# Designing a nanobody against a plasmid stabilization protein

The target is a plasmid stabilization protein, or possibly one domain of it, from the bacterial candidate phyla. The site is a mostly helical surface that mixes hydrophobic and charged side chains, with contributions from the N-terminal strand and nearby loops.

Target sequence: MKVVFHKNFKKQYKKLRKKQQDKFNEQLTVFLENPFSLLLGSHPLQGRYDGCRSINVGGDLRAIYEMAEKDVAYFIAIDTHSKLYSS

Starting nanobody sequence: EVQLLESGGGEVQPGGSLRLSCAASGFTVSSGAMSWYRQAPGKQREWVSTILSDGGTYYAESVKGRFTISRDNAKNTLYLQMSSLRAEDTAVYYCARRVFDIDSGYGDPNPVWGQGTLVTVKP

Backbone model:
């Protein structure tokens, strides 16, 4: 499994506090070995994120990705649940 | 420089136990996720277990209930306590730490691991 980060994801990631960044990095370690783990809360999305999936990062923070190829996950956004779905 | 040195492997009978150690240098084992992997002859690397910085532990289904991951922060060492060993647990075992570079636009980390330690469970 490989991961790629969209420019928007990187922008949002850089705005996170260090503790949140570290938590994402730890969740990414789990994701690389088991992307559909119930511990990540991985689930498909609809609407403007149709074709994408969400994983929990900690608290209300979510990361959104799509599978670009069989073994490539493309992370496009990371923000609180409310900001990702209400803006 | 980040370095990892695995030890504690050997031959055991089915049902036996071993404790693997992973001495780390260049970083603190509690500062992020640490993992164990294994590779049996002719097979691809298989994830075994992960411990997170908060102490949370996760296991592959094939080892759950038999293996315990832990760490000793004073010795900067990661452990894998293996029990109820089976022939299919025979493999070279590696500890690993992944390093991510978000700014490069690539998140395919290159784990740091050593030469590994061989565990052989006799048939």
């Amino acid at each position: 499994m490989k991961v790629v980060f969209h420019k928007n994801f990187k922008k949002q990631y850089k705005k996170l506090r260090k503790k949140q960044q570290d938590k994402f990095n730890e969740q990414l370690t789990v994701f690389l070995e088991n992307p559909f783990s119930l511990l990540l809360g991985s689930h498909p999305l609809q609407g403007r994120y149709d074709g994408c999936r969400s994983i929990n990062v900690g608290g209300d923070l979510r990361a959104i990705y799509e599978m670009a190829e069989k073994d490539v996950a493309y992370f496009i956004a990371i923000d609180t649940h409310s900001k990702l779905y209400s803006s | 420089e980040v370095q990892l040195l695995e030890s504690g492997g050997g031959e055991v009978q089915p049902g036996g136990s071993l404790r693997l150690s992973c001495a780390a240098s260049g970083f603190t084992v509690s500062s992020g996720a640490m993992s164990w992997y294994r590779q049996a002859p002719g097979k691809q690397r298989e994830w075994v277990s992960t411990i997170l910085s908060d102490g949370g532990t996760y296991y592959a289904e094939s080892v759950k209930g038999r293996f315990t991951i832990s760490r000793d922060n004073a010795k900067n060492t990661l452990y894998l306590q293996m029990s109820s060993l089976r022939a299919e647990d025979t493999a070279v075992y590696y500890c690993a730490r992944r390093v991510f570079d978000i700014d490069s636009g690539y998140g395919d980390p290159n784990p740091v691991w050593g030469q590994g330690t061989l565990v052989t469970v006799k048939p």

All structures and outcomes here are computed predictions, untested by experiment. Numbering runs sequentially along each chain rather than following an antibody scheme, and residues belong to the binder unless marked as the target's. Each candidate is made from the best design so far and compared with it.

## CDR2 and CDR3 along the helices

Q: Could you tell me whether L52N is likely to hurt the interaction with the target?

A: Yes, it likely hurts, so leucine stays. In CDR2, L52 rests against target E26 and V30. A polar amide may be a poor replacement for that hydrophobic contact, but the candidate cannot be placed reliably, so its contacts are unknown.

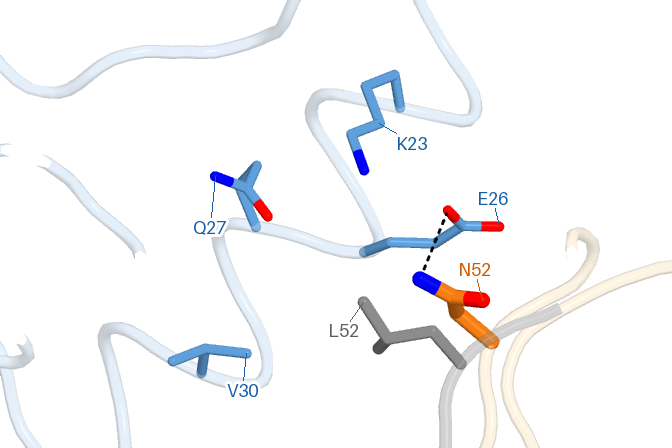
L52N beside target K23, E26, Q27 and V30, with the old side chain gray, the new one orange and target residues blue. These views use one predicted model apiece and draw its polar contacts as dashes; a bond that most other predictions lack is treated as absent in the text.

Q: How does F100I alter the interaction between binder and target?

A: The predicted interaction is about the same, and F100 stays. This CDR3 ring contacts target N25, L28 and L32, whereas isoleucine trades target L32 for F5. Around target E33, new hydrogen bonds from binder S35, W47 and T50 may offset the loss of Y37's packing and R98's salt bridge.

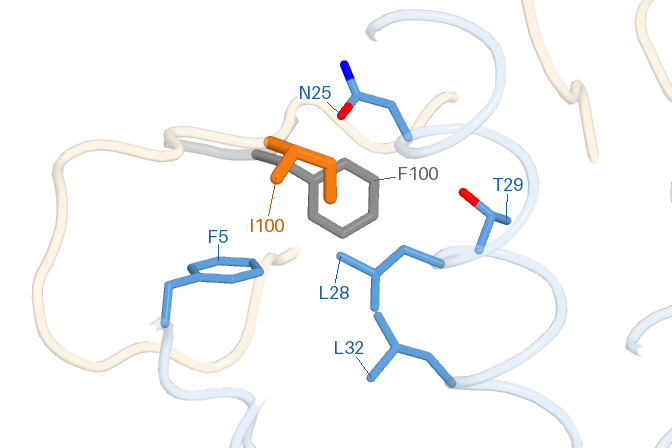
F100I with target F5, N25, L28, T29 and L32.

Q: Would S53K make the nanobody bind any differently from the best design so far?

A: Yes, more weakly by prediction, so serine stays. S53 in CDR2 hydrogen-bonds to target E26 through both backbone and side chain. Lysine offers a complementary charge but may be too long for that arrangement, although there is no dependable model of the candidate to confirm this.

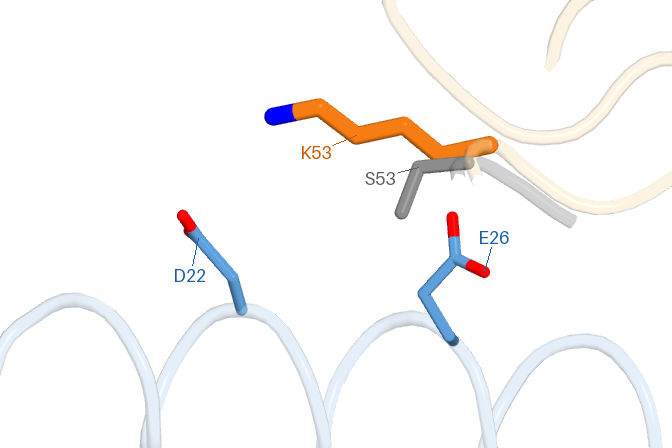
S53K with target D22 and E26.

Q: Are D103L and D108N together likely to hurt the interaction?

A: No, they are predicted to help, and both CDR3 mutations are carried forward. Position 103 exchanges a salt bridge with target K14 for packing against target K10, Y13 and K14, whose ring and long carbon chains can suit leucine. N108 keeps the contact with target K2 and adds a hydrogen bond to the backbone of target V3, while binder P109 loses target L32. Neither mutation can be credited alone.

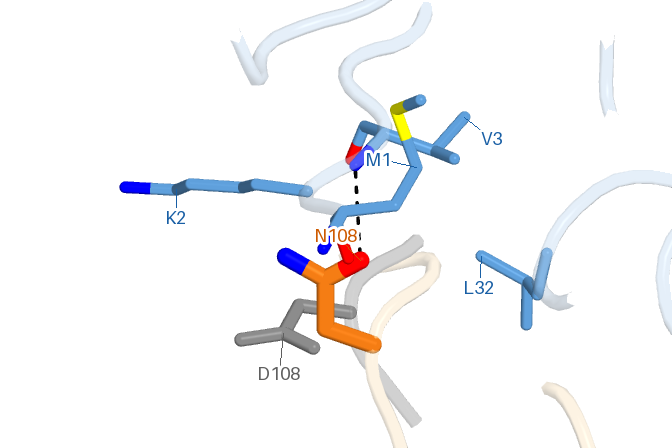
D108N with target M1, K2, V3 and L32.

Q: How do G32R and R98N together alter the interaction?

A: The predicted interaction is diminished, and neither is kept. G32 in CDR1 only grazes target E26, while R98 in CDR3 contacts target L32 and forms a salt bridge with target E33. Crowding at 32 or losing the charge at 98 could be responsible, but the pair gives no trustworthy structure and the effects cannot be separated.

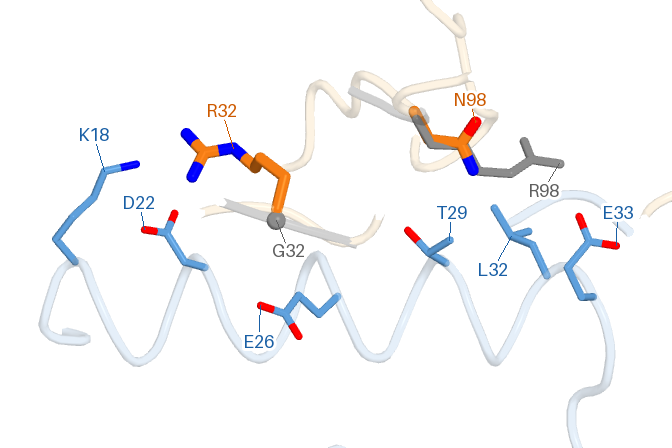
G32R and R98N with target K18, D22, E26, T29, L32 and E33.

## The CDR2 edge and the far side of CDR3

Q: Would Y58A make the nanobody bind any differently?

A: Yes, it is predicted to bind far more strongly, and A58 joins the best design so far. Tyrosine lies against target V30 and L39, whereas alanine only brushes these and target S37. Binder L52 now reaches target L39, and N108 hydrogen-bonds to the backbone of target M1. Removing the ring may let the whole binder settle better.

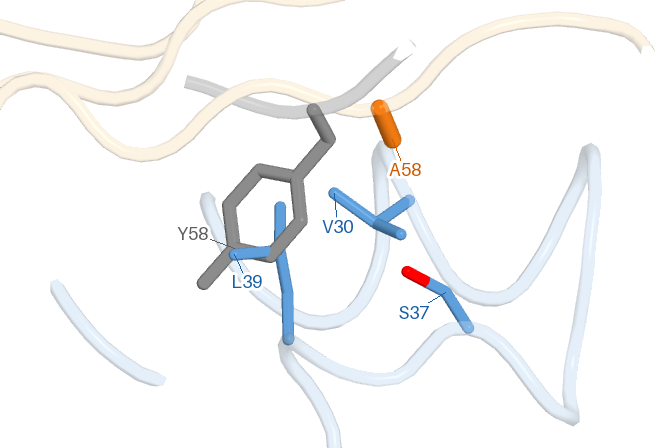
Y58A with target V30, S37 and L39.

Q: Could you say whether G107M is likely to hurt the interaction?

A: No, the predicted interaction stays about the same, and glycine is retained. G107 in CDR3 skims target V3, F5, L28 and L32. Methionine settles against target F5 and binder A58 gains contact with target L39, but N108 loses its hydrogen bond to target M1. These changes may cancel out.

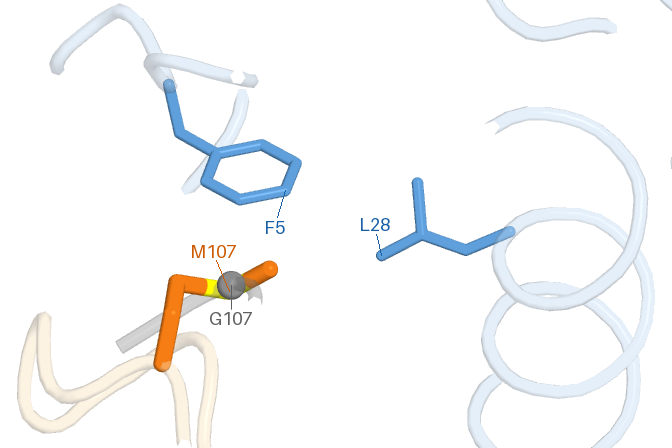
G107M with target F5 and L28, the old binder overlaid on the new pose.

Q: How does Y106P alter the interaction?

A: The predicted interaction is enhanced, and P106 is carried forward. Neither residue keeps a stable contact with the target. Binder L103 gains a backbone hydrogen bond to target K10 but loses target Y13, and F100 loses target T29. Proline restricts the backbone, so it may help by shaping CDR3.

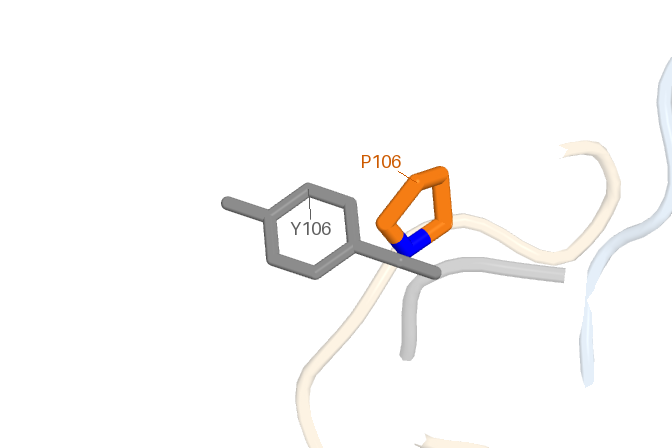
Y106P, with no target residue close enough to draw.

Q: Would G56S change how the nanobody binds?

A: No, predicted binding is essentially no different, so G56 stays. Both residues sit at the edge of the interface, only just reaching target L39. Serine's hydroxyl finds no target partner, and binder L52 loses contact with target E26 at little apparent cost.

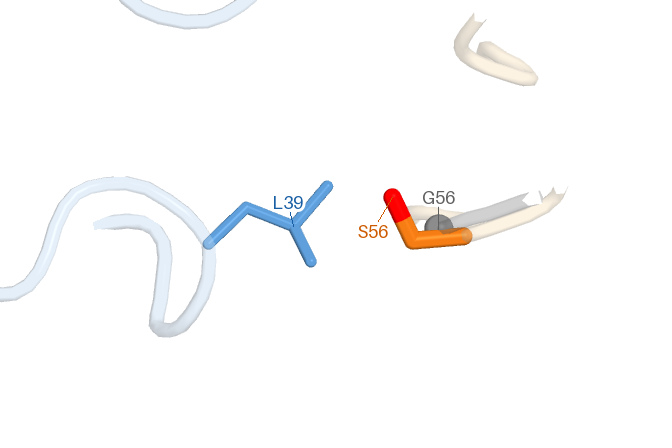
G56S with target L39.

## The middle of CDR3

Q: Are F100T and L103Y together likely to hurt the interaction?

A: Yes, they are predicted to hurt it greatly, and both are dropped. T100 keeps target N25 and L28 but loses L32. Y103 keeps target K14 but loses both packing and the backbone hydrogen bond with target K10. Binder R98 and N108 also leave target L32, although R98 gains target T29 and I102 gains target K10. Uncovering that hydrophobic leucine may be costly, but neither mutation is tested alone.

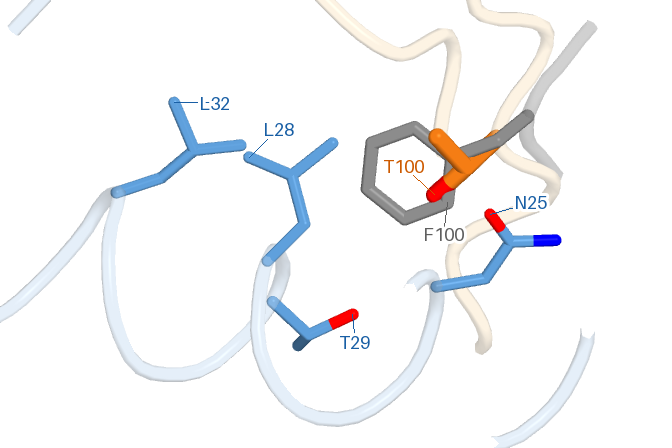
F100T with target N25, L28, T29 and L32.

Q: What does D101N do to the interaction?

A: It leaves the predicted interaction essentially unaltered, and D101 stays. Neither side chain engages the target consistently, which may be why removing the charge matters little.

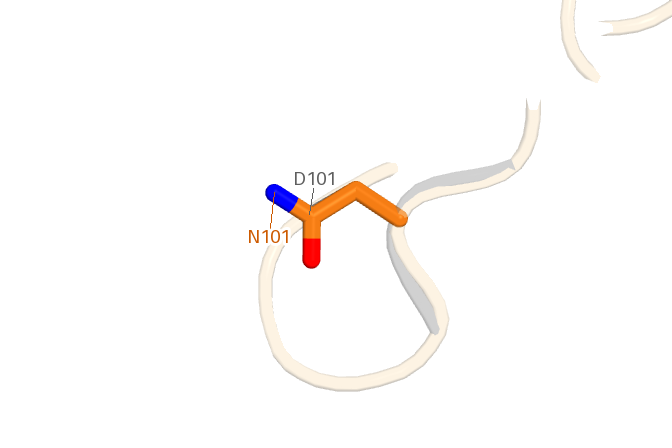
D101N, with no target residue within drawing range.

Q: Would L103F make the nanobody bind any differently from the best design so far?

A: Yes, weaker binding is predicted, so leucine stays. Phenylalanine keeps target K10 and K14 and adds Y13, but loses the backbone hydrogen bond to target K10. Binder I102 leaves target F24 and gains target F9 and K10, while F100 gains target T29. The larger ring may displace the loop, outweighing the added contacts.

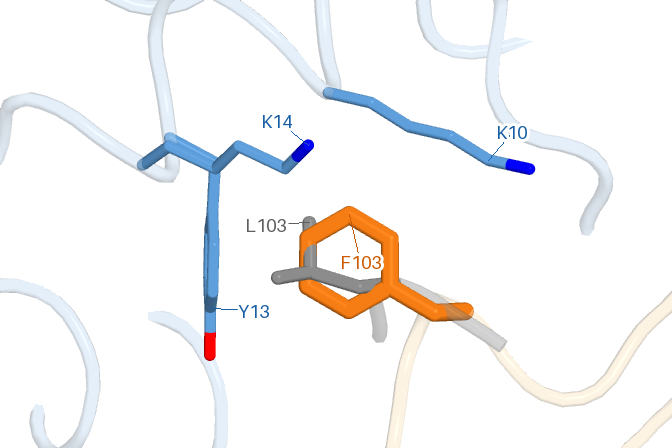
L103F with target K10, Y13 and K14.

Q: Could you tell me whether V99I is likely to hurt the interaction?

A: No, the interaction is expected to stay much the same, and V99 remains. Neither residue makes lasting contact with the target, so the extra carbon seems to have nothing there to act on.

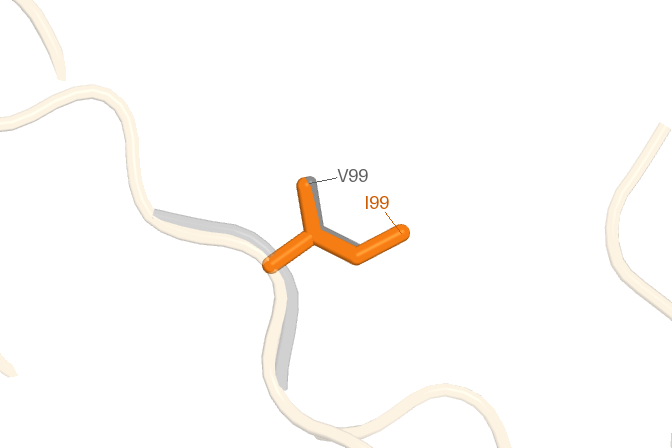
V99I, with no target residue near enough to show.

## Around the target's central helix and N-terminal strand

Q: How does T50R alter the interaction?

A: The predicted interaction is greatly diminished, so threonine stays. T50 in CDR2 lightly touches target T29 and V30. Arginine lies against target E33 and forms a salt bridge with it, but framework Y37 loses its hydrogen bond and packing there. Binder A33 also loses packing with target E26, while I102 gains target F9. The new charge pair appears to disrupt a better arrangement.

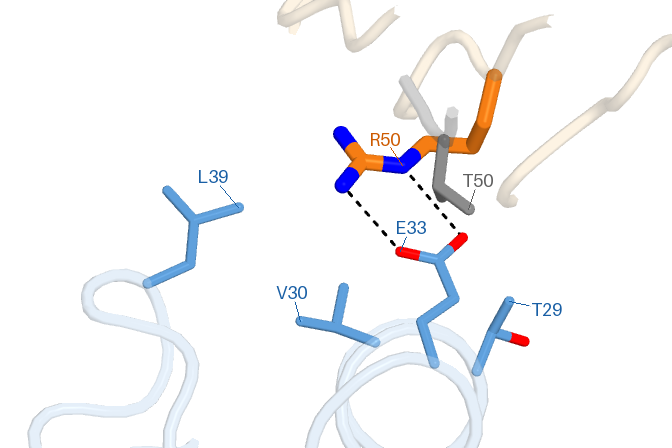
T50R with target T29, V30, E33 and L39.

Q: Would G107L change how the nanobody binds?

A: Yes, it is predicted to bind more weakly, and glycine stays. Leucine replaces glycine's glancing contacts with packing against target F5. Binder F100 and L103 regain target T29 and Y13, respectively, but the hydrogen bonds to target K10 and M1 disappear, as does N108's contact with target L32. Since methionine is tolerated in the earlier candidate, leucine's branching or the now adjacent P106 may matter more than size.

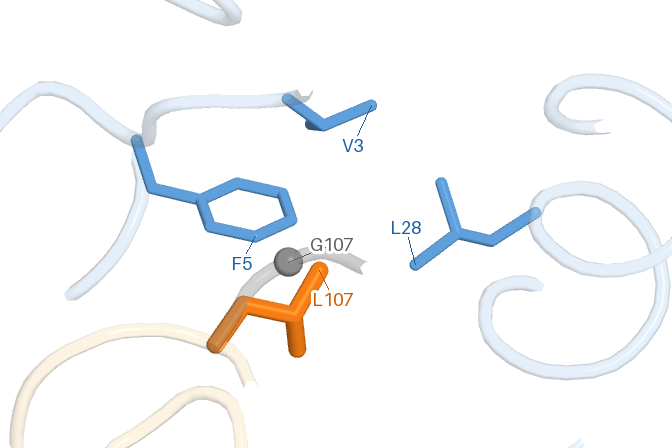
G107L with target V3, F5 and L28.

Q: Is S35H likely to hurt the interaction?

A: Yes, a large loss is predicted, and S35 stays. Both residues at this CDR1 position only graze target T29. Elsewhere, A33 loses target T29, R98 loses target L32 and L103 loses its hydrogen bond to target K10, while CDR3 gains contacts with target F9, Y13 and T29. The bulkier ring may shift the binder, though its own contacts do not explain the loss.

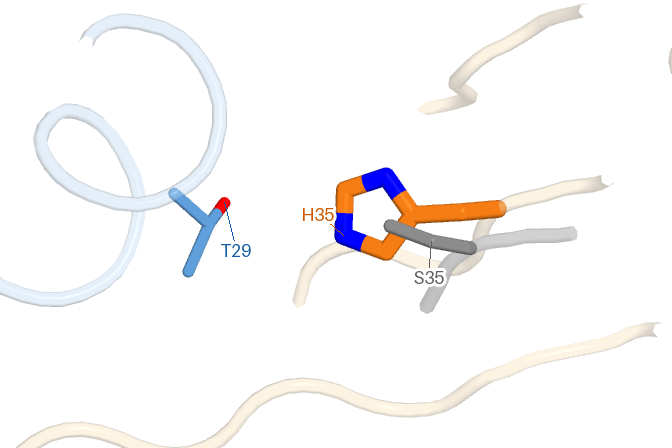
S35H with target T29.

Q: How do A58F and I102W together alter the interaction?

A: The predicted interaction is sharply diminished, and neither is kept. Where alanine makes only light contact, F58 presses against target V30, L39 and L40. I102 nestles among target F5, Y13 and F24, whereas tryptophan merely brushes target Y13 and N25. Binder L52 loses target L39, F100 loses target L32 and A33 loses its hydrogen bond to target E26, despite gains at target T29 and N34. Either ring, or both, may be too bulky.

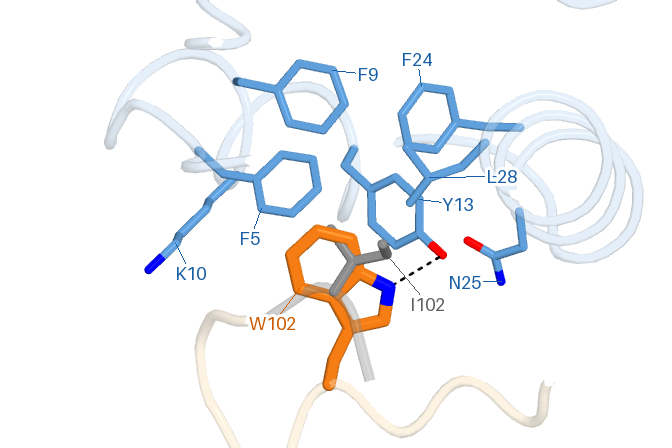
I102W with target F5, F9, K10, Y13, F24, N25 and L28.

Q: Would S53Y make the nanobody bind any differently?

A: Yes, weaker binding is predicted, so serine stays. Tyrosine keeps the backbone hydrogen bond to target E26 but loses the side-chain one. Together with S53K, this suggests that the position suits a hydroxyl held close to the backbone.

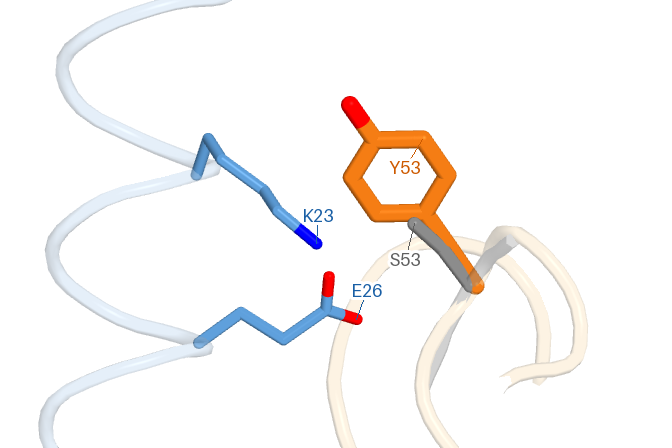
S53Y with target K23 and E26.

## The whole interface

The best design overall carries Y58A, D103L, Y106P and D108N, and is predicted to bind far better than the starting nanobody.

Final sequence: EVQLLESGGGEVQPGGSLRLSCAASGFTVSSGAMSWYRQAPGKQREWVSTILSDGGTAYAESVKGRFTISRDNAKNTLYLQMSSLRAEDTAVYYCARRVFDILSGPGNPNPVWGQGTLVTVKP

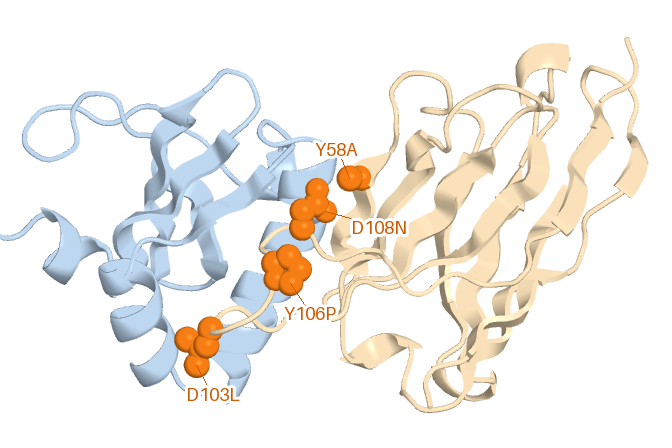
The final complex, with the target pale blue, the binder pale orange and side chains that differ from the start as orange spheres.

The predictions favor a hydrophobic CDR3 surface: phenylalanine or isoleucine at 100 against target L28, isoleucine at 102 among target F5, Y13 and F24, and leucine rather than an aromatic ring at 103 beside target K10 and K14. Proline at 106 and glycine at 107 appear to suit the loop, with N108 hydrogen-bonding to the target's N-terminal backbone.

Along the central helix, they favor leucine at 52 against target V30, serine at 53 for target E26, and an undisturbed group of binder Y37, W47 and R98 around target E33. Positions 35, 50 and 58 fare best with small side chains. The predictions argue against adding bulk or charge that displaces existing contacts, even when it creates a new salt bridge or more packing.